The surface this binder covers belongs to an S-protein homolog from Cannabaceae. It is built largely from β-strands, and aromatic rings sit there among acidic and polar residues. The binder is a nanobody, a single antibody domain that reaches its target mainly through three loops, CDR1 to CDR3. The sequence given for the target may be one domain of a longer protein.

Target: MRMNNNSISIFGVILGLLLCMNNYSCVNAEYTVYITNFLDVNTTVSVHCKSADDDLGTHIVSYGDNFNWSFNINFFRTTLFYCDMSTSKGDLKGHFVVFDAQKYDCHDNKCYWDVSKSGLYLFNYRLNKYELQYSWPKSIVANQ

Starting nanobody: EVQLVESGGGLVQAGGSLRLSCVASGINVSKARLAWYRQPPGNERDWVATISSNIIIYADSVKGRFTVSRDNAKNTLYLQMNSLEPEDTATYYCWDEHRDIWGQGTLVTVSS

A model of the two together, with the target as the first chain:
């Protein structure tokens, strides 16, 4: 039995497959990264995130709140975002990769980061918990 | 002193709906990371959902059927459960992740 006219065209099927294989509609689904401040109630974190093509500017994040942004990854899956972070108390500073298209297991294209006193935690959907990914770099200026 | 008290559990037929409440004292629900867990009879606790600020993350098994919300004026977290199935039968707990404090739980039984 042949397919009725059915208005289905071979070009439409081929174009759909090509878009899926080579185009943003399949490969470049939108991702969102969240940076949440869970340091302590009186401490804010300054977050300045960039990629090769984008500078997101500096954002001050209060306790219990987040900074987030959405983006599409490039065709070759080399998109990478990094952030400089510093606390309002000045005791913790660091530079962190918070998105790497080749590395992070972000469920539903959402990467959830917690900034805490011990470091940066990423939500691990397989374990249903936040896991430490980075400790803060050690400061050479000791507290008096 | 921090306390979490769940309520709203009961018997419901499959396909039905139920809303659970978790009333908090000693913490501010708008600033906390809170979660719903459930423990089916004879099994370990399973994660259901987590809320902090405007971030809500659901387990795949409940996504689309369950909704978490909160009422900051009442300092209360809610779990709206729709399209209930017998496998949703469990004692439901709320949890303050950072303080590691659990409520006492409320039993939900879904009959077929």
């Amino acid at each position: 039995m042949r397919m009725n006219n059915n208005s289905i065209s071979i070009f439409g099927v081929i174009l759909g497959l090509l878009l899926c294989m080579n185009n943003y509609s399949c490969v470049n689904a939108e991702y969102t990264v969240y940076i949440t401040n869970f340091l302590d109630v009186n401490t804010t974190v300054s977050v300045h995130c960039k990629s090769a093509d984008d500078d997101l500017g500096t954002h001050i994040v209060s306790y219990g709140d987040n900074f987030n942004w959405s983006f599409n990854i490039n065709f070759f899956r080399t998109t990478l975002f990094y952030c400089d972070m510093s606390t309002s108390k000045g005791d913790l500073k660091g530079h962190f990769v918070v998105f790497d298209a080749q590395k992070y297991d972000c469920h539903d294209n959402k990467c959830y980061w917690d900034v805490s006193k011990s470091g940066l935690y990423l939500f691990n959907y397989r374990l249903n918990k936040y896991e430490l990914q980075y400790s803060w770099p050690k400061s050479i200026v000791a507290n008096q | 002193e921090v306390q979490l008290v769940e309520s709203g559990g009961g018997l419901v037929q499959a396909g039905g709906s139920l809303r659970l409440s978790c009333v908090a004292s000693g913490i501010n629900v708008s600033k906390a990371r809170l979660a719903w867990y459930r423990q089916p009879p004879g099994n370990e606790r399973d994660w259901v959902a987590t809320i902090s600020s405007n971030i809500i993350i659901y387990a795949d098994s409940v996504k689309g059927r369950f909704t978490v919300s909160r009422d900051n004026a009442k300092n209360t977290l809610y779990l709206q459960m729709n399209s209930l199935e017998p496998e949703d039968t469990a004692t439901y707990y709320c949890w303050d992740e950072h303080r590691d404090i659990w409520g006492q739980g409320t039993l939900v039984t879904v009959s077929s």

Numbering runs sequentially along each chain, so the nanobody positions do not follow an antibody numbering scheme.

Three features of the target's surface matter at the outset. Tyr34, Phe38, Tyr112, Phe123, Tyr125 and Tyr130 offer aromatic faces. Asp65, Asp108 and Asp114 bring negative charge. Asn66, His107 and Asn128 offer hydrogen-bonding groups. The starting nanobody meets the acids with Lys31, Lys63 and Arg33, and sets Ile55 and Ile57 of CDR2 against the aromatic rings.

Every structure and every ranking below is computed from modeled complexes; nothing here has been measured. Each design is compared with the parent, the best-ranked design so far.

## Design 1: Arg33→Gln

Arg33→Gln, in CDR1, ranks far lower than the starting nanobody, which remains the parent. In the parent, Arg33 lies against the target's Phe38 and Tyr130, hydrogen-bonds to Tyr130 and forms a salt bridge with Asp114. With Gln33, the model finds no binding arrangement it can trust, so there are no new contacts to read. A likely reason is charge: Gln is polar but neutral, and cannot pair with Asp114 as Arg does.

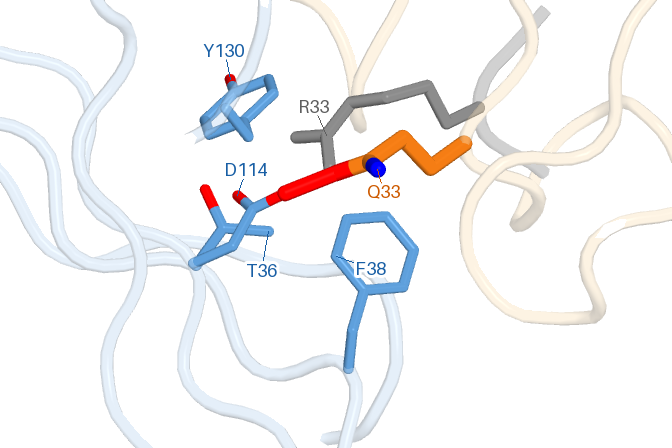
Arg33→Gln in close-up, with the old side chain in gray, the new one in orange and the target's Thr36, Phe38, Asp114 and Tyr130 in blue. Dashes in these pictures mark polar contacts in a single prediction; only those that persist from model to model count as bonds in the text.

## Design 2: Ser52→Gln

Ser52→Gln, in CDR2, ranks higher than the parent and becomes the new parent. Ser52 is a small side chain resting on the target's Phe38. Gln52 packs against Gly64 instead. The gain plausibly reflects size, since Gln is longer than Ser and stays polar, though one exchanged contact is thin evidence.

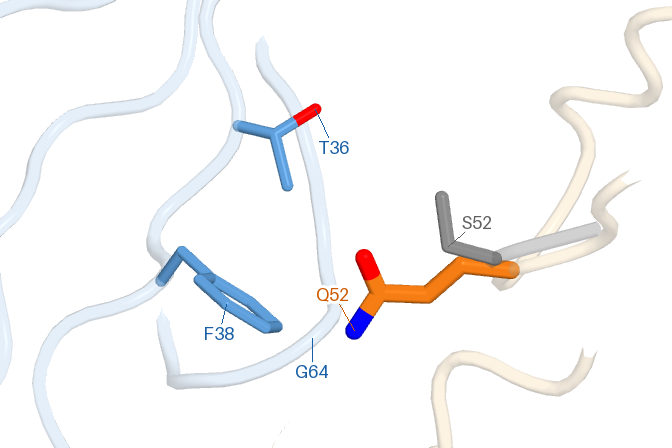
Ser52→Gln beside the target's Thr36, Phe38 and Gly64.

## Design 3: Asn28→Thr/Gln52→Ser

This design pairs a CDR1 mutation, Asn28→Thr, with a return to Ser at position 52. It ranks lower, and the parent keeps Asn28 and Gln52. Position 28 has no steady contact with the target before or after. At position 52, the packing on Gly64 gives way to a marginal touch on Asp114 and Tyr130. Elsewhere, Ile55 no longer packs on Asn66, and His98 loses a hydrogen bond to Tyr63, while Arg33 now packs on Asp114 and Ser53 hydrogen-bonds to the backbone of Gly64. The two mutations are not separated here, but the result agrees with Design 2, where position 52 changes alone. The shorter Ser probably gives up useful contact.

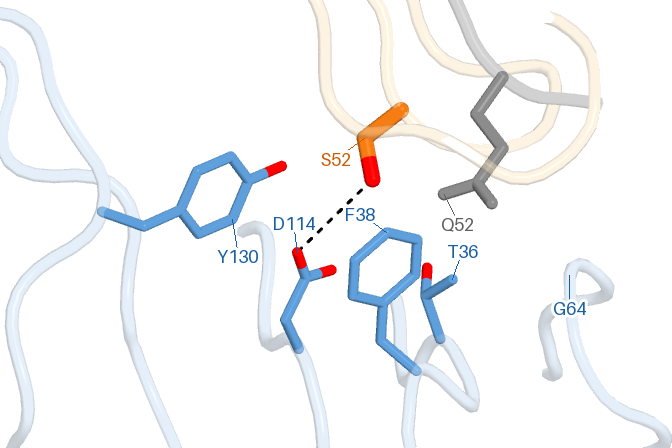
Gln52→Ser, with the target's Thr36, Phe38, Gly64, Asp114 and Tyr130.

## Design 4: Ile55→Thr

For Ile55→Thr, in CDR2, the predicted effect is strongly negative, and the parent is unchanged. Ile55 packs on the target's Tyr34, Asn66 and Tyr112. With Thr55, the model again fails to settle on a reliable pose. Thr is smaller and more polar than Ile, so it probably offers less greasy surface to the two tyrosines.

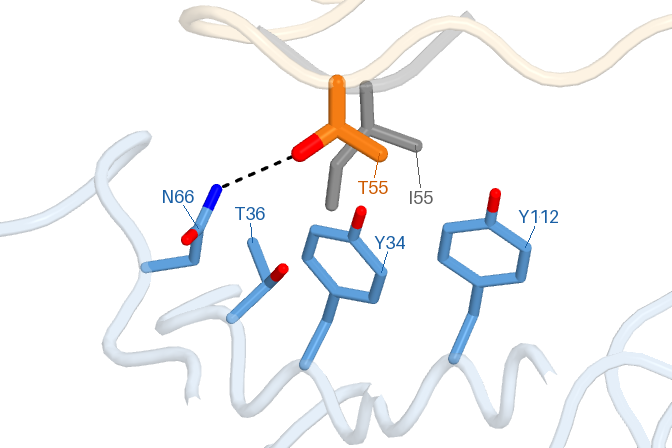
Ile55→Thr among the target's Tyr34, Thr36, Asn66 and Tyr112.

## Design 5: Arg33→Ile/Ile55→Val

Changing Arg33→Ile in CDR1 together with Ile55→Val in CDR2 gives a design that ranks far below the parent, which carries on as before. Ile33 still packs on Phe38 and Tyr130, but the salt bridge with Asp114 is gone. Val55 touches Thr36 and Tyr112, no longer Tyr34 or Asn66. The whole pose shifts too: Lys31 loses its salt bridge with Asp65, and Asn54 its hydrogen bond to Asn66. New contacts, such as a hydrogen bond from Gln52 to Asp114, do not make up the difference. The missing charge at position 33 is a reasonable suspect, but with two mutations and a moved binder, the blame cannot be divided.

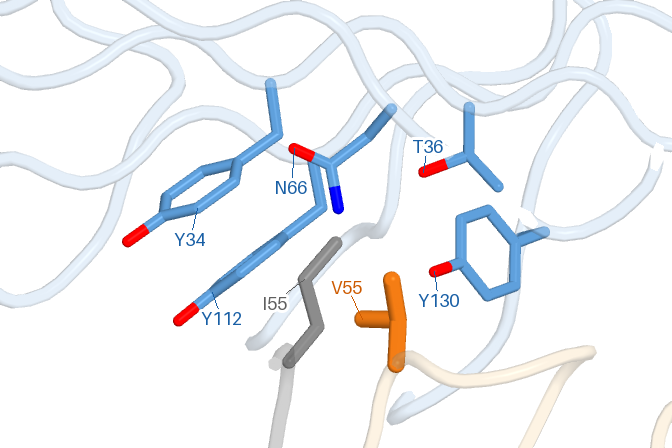
Ile55→Val, with the target's Tyr34, Thr36, Asn66, Tyr112 and Tyr130.

## Design 6: Ile57→Val

Ile57→Val, also in CDR2, ranks lower, so Ile57 stays in the parent. The direct contacts do not explain this: Val57 keeps the packing on Tyr112 and Phe123, and adds Tyr125. The losses lie nearby, where Ile55 stops packing on Asn66 and Asp60 drops its hydrogen bond to His107. Val is slightly smaller than Ile, and that small change in fit may be what disturbs the neighbors.

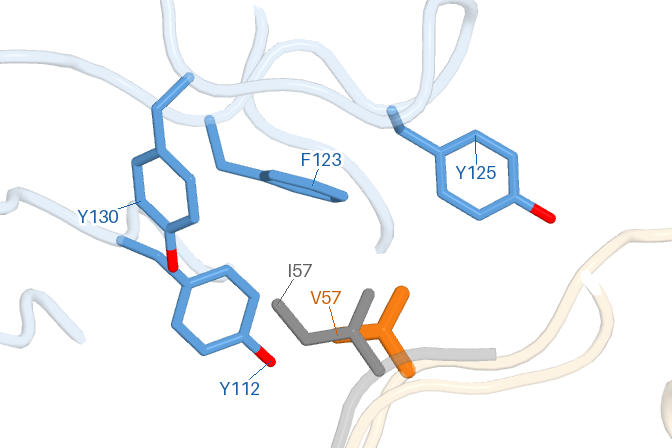
Ile57→Val facing the target's Tyr112, Phe123, Tyr125 and Tyr130.

## Design 7: Thr50→Arg/Ala59→Phe

With Thr50→Arg and Ala59→Phe, both in CDR2, the predicted effect is positive, and the pair enters the parent. Neither original residue has a steady contact with the target. Arg50 packs on Phe123 and hydrogen-bonds to Asn128, while Phe59 packs on Tyr125. Tyr37 also gains a hydrogen bond to Asn128, and Trp47 moves from Phe123 to Tyr125. There are costs: Gln52 leaves Gly64, and Asp60 now sits close to Asp108, which has the same charge. Two larger side chains probably fill space that Thr and Ala leave unused, but this design cannot say which one matters more.

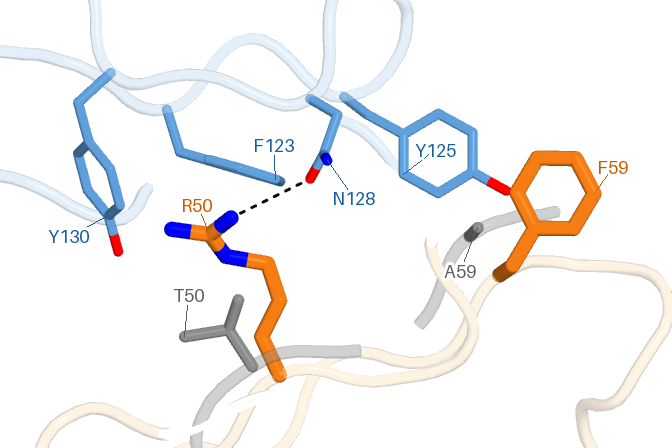
Thr50→Arg and Ala59→Phe, with the target's Phe123, Tyr125, Asn128 and Tyr130.

## Design 8: Ile57→Thr

Ile57→Thr ranks far lower than the parent, which again keeps Ile57. Where Ile57 packs on Tyr112 and Phe123, Thr57 only grazes them. The likely reason is the loss of hydrophobic surface against two aromatic rings. Val, which stays hydrophobic, falls less far in Design 6, although that comparison was made against an earlier parent.

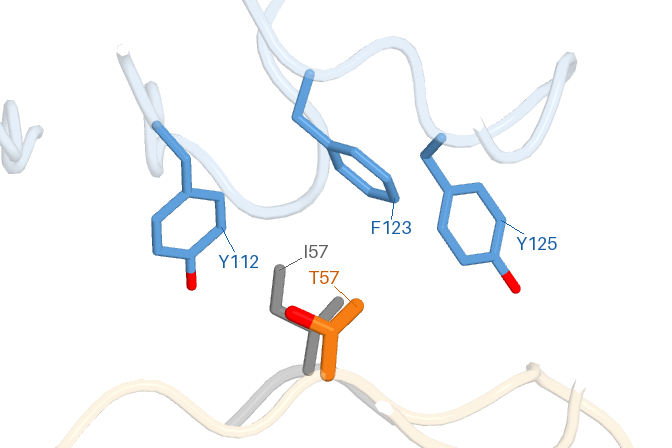
Ile57→Thr against the target's Tyr112, Phe123 and Tyr125.

## Design 9: Arg50→Leu/Tyr58→Trp

Arg50→Leu and Tyr58→Trp, two CDR2 mutations made together, rank far below the parent, and neither is kept. Leu50 packs on Tyr130, giving up both Phe123 and the hydrogen bond to Asn128. Tyr58 has only a marginal contact with Tyr125, and Trp58 has no steady one. Tyr37 also loses its hydrogen bond to Asn128. Asp60 does move out of the unfavorable neighborhood of Asp108, but the ranking still drops. Leu has no polar group to offer Asn128, which may be part of the cause; the share due to Trp58 is unknown.

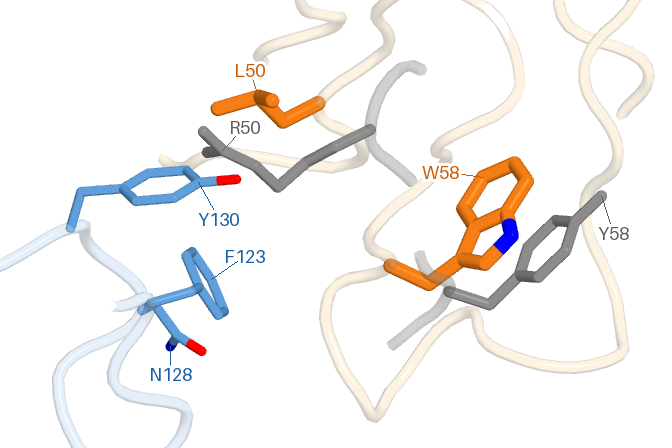
Arg50→Leu and Tyr58→Trp near the target's Phe123, Asn128 and Tyr130.

## Design 10: Arg33→Phe

Arg33→Phe ranks lower, and Arg33 remains in the parent. By packing alone this is surprising, because Phe33 lies against Thr36, Phe38, Tyr63 and Gly64. What disappears is the contact with Tyr130 and the salt bridge with Asp114. Arg50 also shifts onto Tyr130, losing Phe123 and Asn128. The inference is that added aromatic packing does not replace a positive charge facing Asp114.

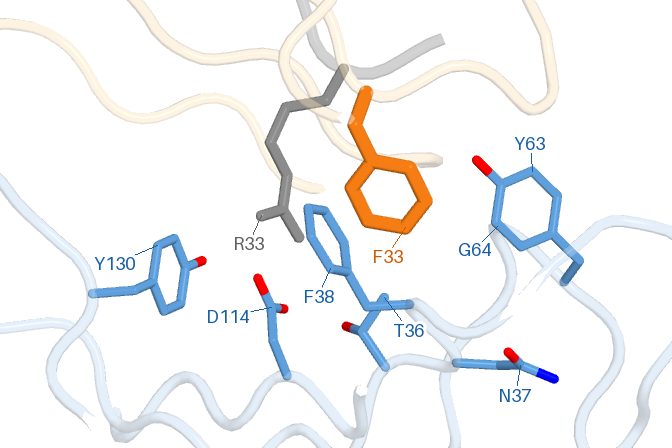
Arg33→Phe surrounded by the target's Thr36, Asn37, Phe38, Tyr63, Gly64, Asp114 and Tyr130.

## Design 11: His98→Arg

His98→Arg, in CDR3, ranks higher than the parent and takes its place. His98 packs on Phe38 and does little else. Arg98 keeps that packing, adds Tyr63, and its side chain hydrogen-bonds to Tyr63 and to the backbone of Phe38 and Leu39. Arg is long and rich in hydrogen-bonding groups, which probably lets one residue make all these contacts.

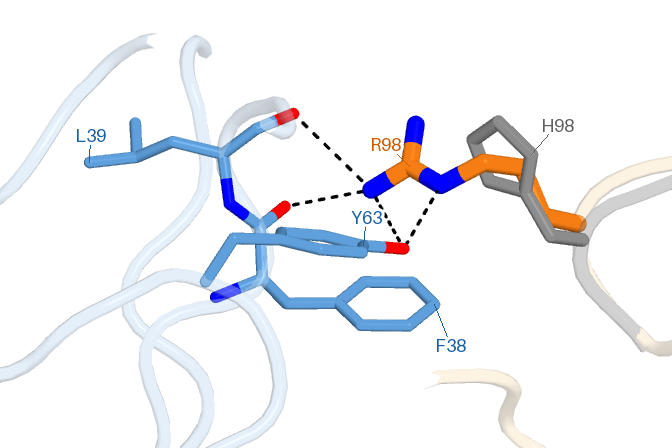
His98→Arg alongside the target's Phe38, Leu39 and Tyr63.

## Design 12: Arg50→Asn

For Arg50→Asn, the predicted effect is negative, and the parent keeps Arg50. Asn50 retains the hydrogen bond to Asn128 but loses the packing on Phe123. Phe59 regains contact with Tyr125, without rescuing the ranking. Asn is much shorter than Arg, so lost reach is the simplest explanation. Because position 50 changes alone, this design supports Arg there more clearly than Design 7 does.

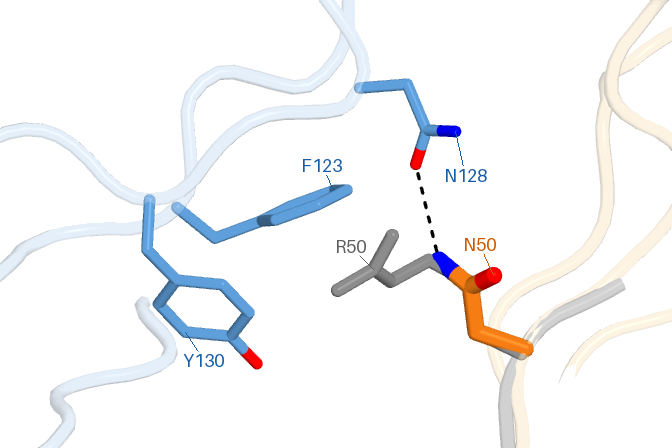
Arg50→Asn, with the target's Phe123, Asn128 and Tyr130.

## Design 13: Ile55→Thr

Ile55→Thr, now tried in the newer parent, ranks lower, and Ile55 is retained. This time the model gives a readable pose. Thr55 still packs on Tyr34 and Tyr112, and exchanges its packing on Asn66 for a hydrogen bond. Asn54, however, loses its own hydrogen bond to Asn66. As in Design 4, Thr probably supplies too little hydrophobic surface, and its new hydrogen bond does not compensate.

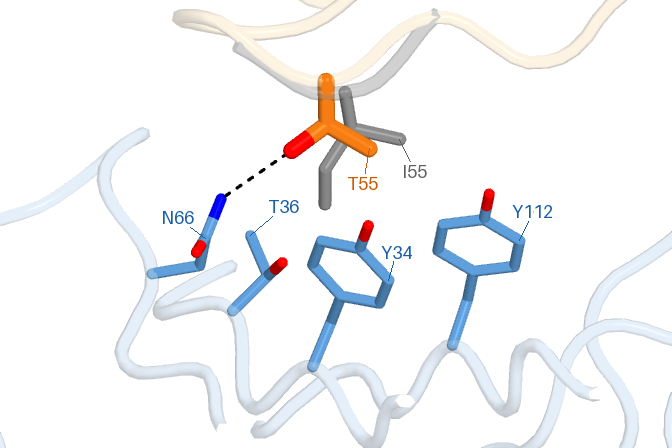
Ile55→Thr in the later parent, with the target's Tyr34, Thr36, Asn66 and Tyr112.

## Design 14: Ser53→Glu

Ser53→Glu, in CDR2, ranks far lower, leaving the parent as it is. Ser53 makes only marginal contact with Gly64, Asp65 and Asn66. For Glu53 the model produces no dependable pose. Placing a negative charge near Asp65 probably creates repulsion, and Glu is also bulkier than Ser.

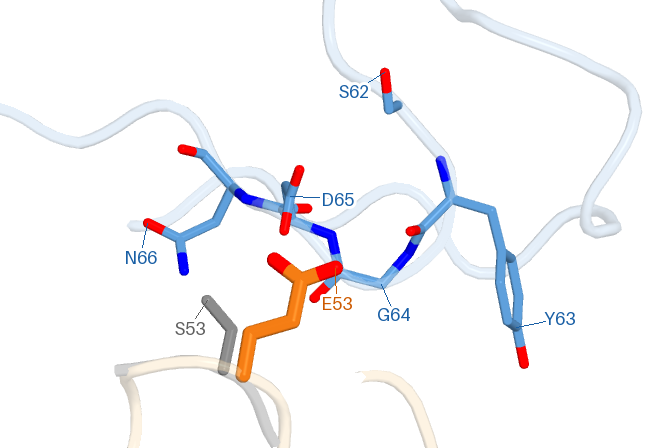
Ser53→Glu laid onto the pose of the earlier design, near the target's Ser62, Tyr63, Gly64, Asp65 and Asn66.

## Design 15: Arg98→Tyr

Arg98→Tyr ranks lower than the parent, which keeps Arg98. Tyr98 makes only slight contact with Tyr63, and the packing on Phe38 and the hydrogen bonds to Tyr63, Phe38 and Leu39 all vanish. Gln52 also stops packing on Phe38. Tyr is aromatic and can hydrogen-bond, but it lacks the charge and the several hydrogen-bonding groups of Arg, which may be why it cannot hold the same network.

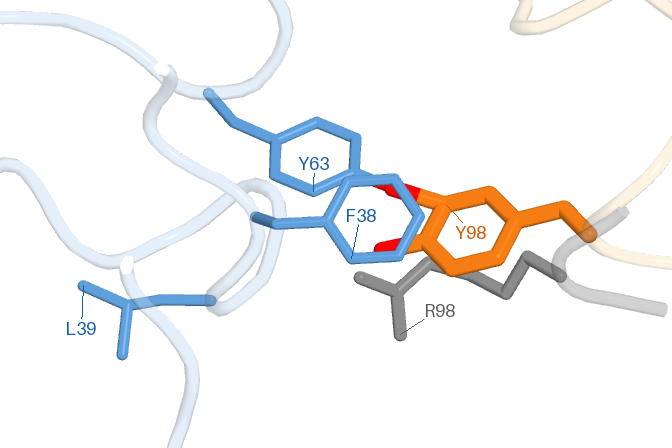
Arg98→Tyr, with the target's Phe38, Leu39 and Tyr63.

## The best-ranked design

The last parent is the overall best. It differs from the starting nanobody by Thr50→Arg, Ser52→Gln, Ala59→Phe and His98→Arg, and is predicted to rank far higher, with a confidently modeled interface.

Final nanobody: EVQLVESGGGLVQAGGSLRLSCVASGINVSKARLAWYRQPPGNERDWVARIQSNIIIYFDSVKGRFTVSRDNAKNTLYLQMNSLEPEDTATYYCWDERRDIWGQGTLVTVSS

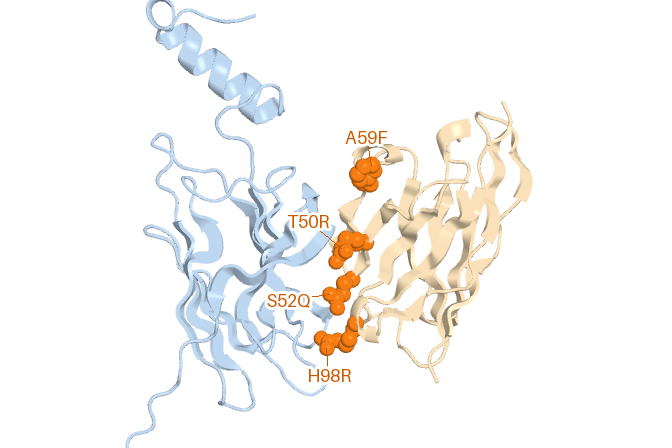
The whole final complex, with the target in pale blue, the nanobody in pale orange and the side chains that differ from the start as orange spheres.

## What this target wants from a binder

The predictions favor a positive charge in CDR1 facing Asp114. Arg33 outranks Gln and Phe in single mutations, and the design containing Ile33 points the same way. Lys31 and Lys63, paired with Asp65 and Asp108, fit this pattern but are never mutated, so their importance is inferred from contacts alone.

In CDR2, positions 55 and 57 call for a full-sized hydrophobic side chain against Tyr34, Tyr112 and Phe123. Ile outranks Thr at both, and Val at 57; Val at 55 appears only alongside another mutation. Position 50 favors Arg, which reaches both Phe123 and Asn128, and position 52 favors Gln over Ser. Phe59 arrives together with Arg50, so its own value remains open.

In CDR3, position 98 favors Arg over both His and Tyr, a long side chain that can pack on Phe38 and hydrogen-bond around it.

The predictions advise against removing the charge at position 33, trimming or polarizing the isoleucines, and adding negative charge at position 53, near Asp65. They also carry a general lesson: a new contact is not a gain in itself. Phe33 and Thr55 both acquire one, and both rank lower.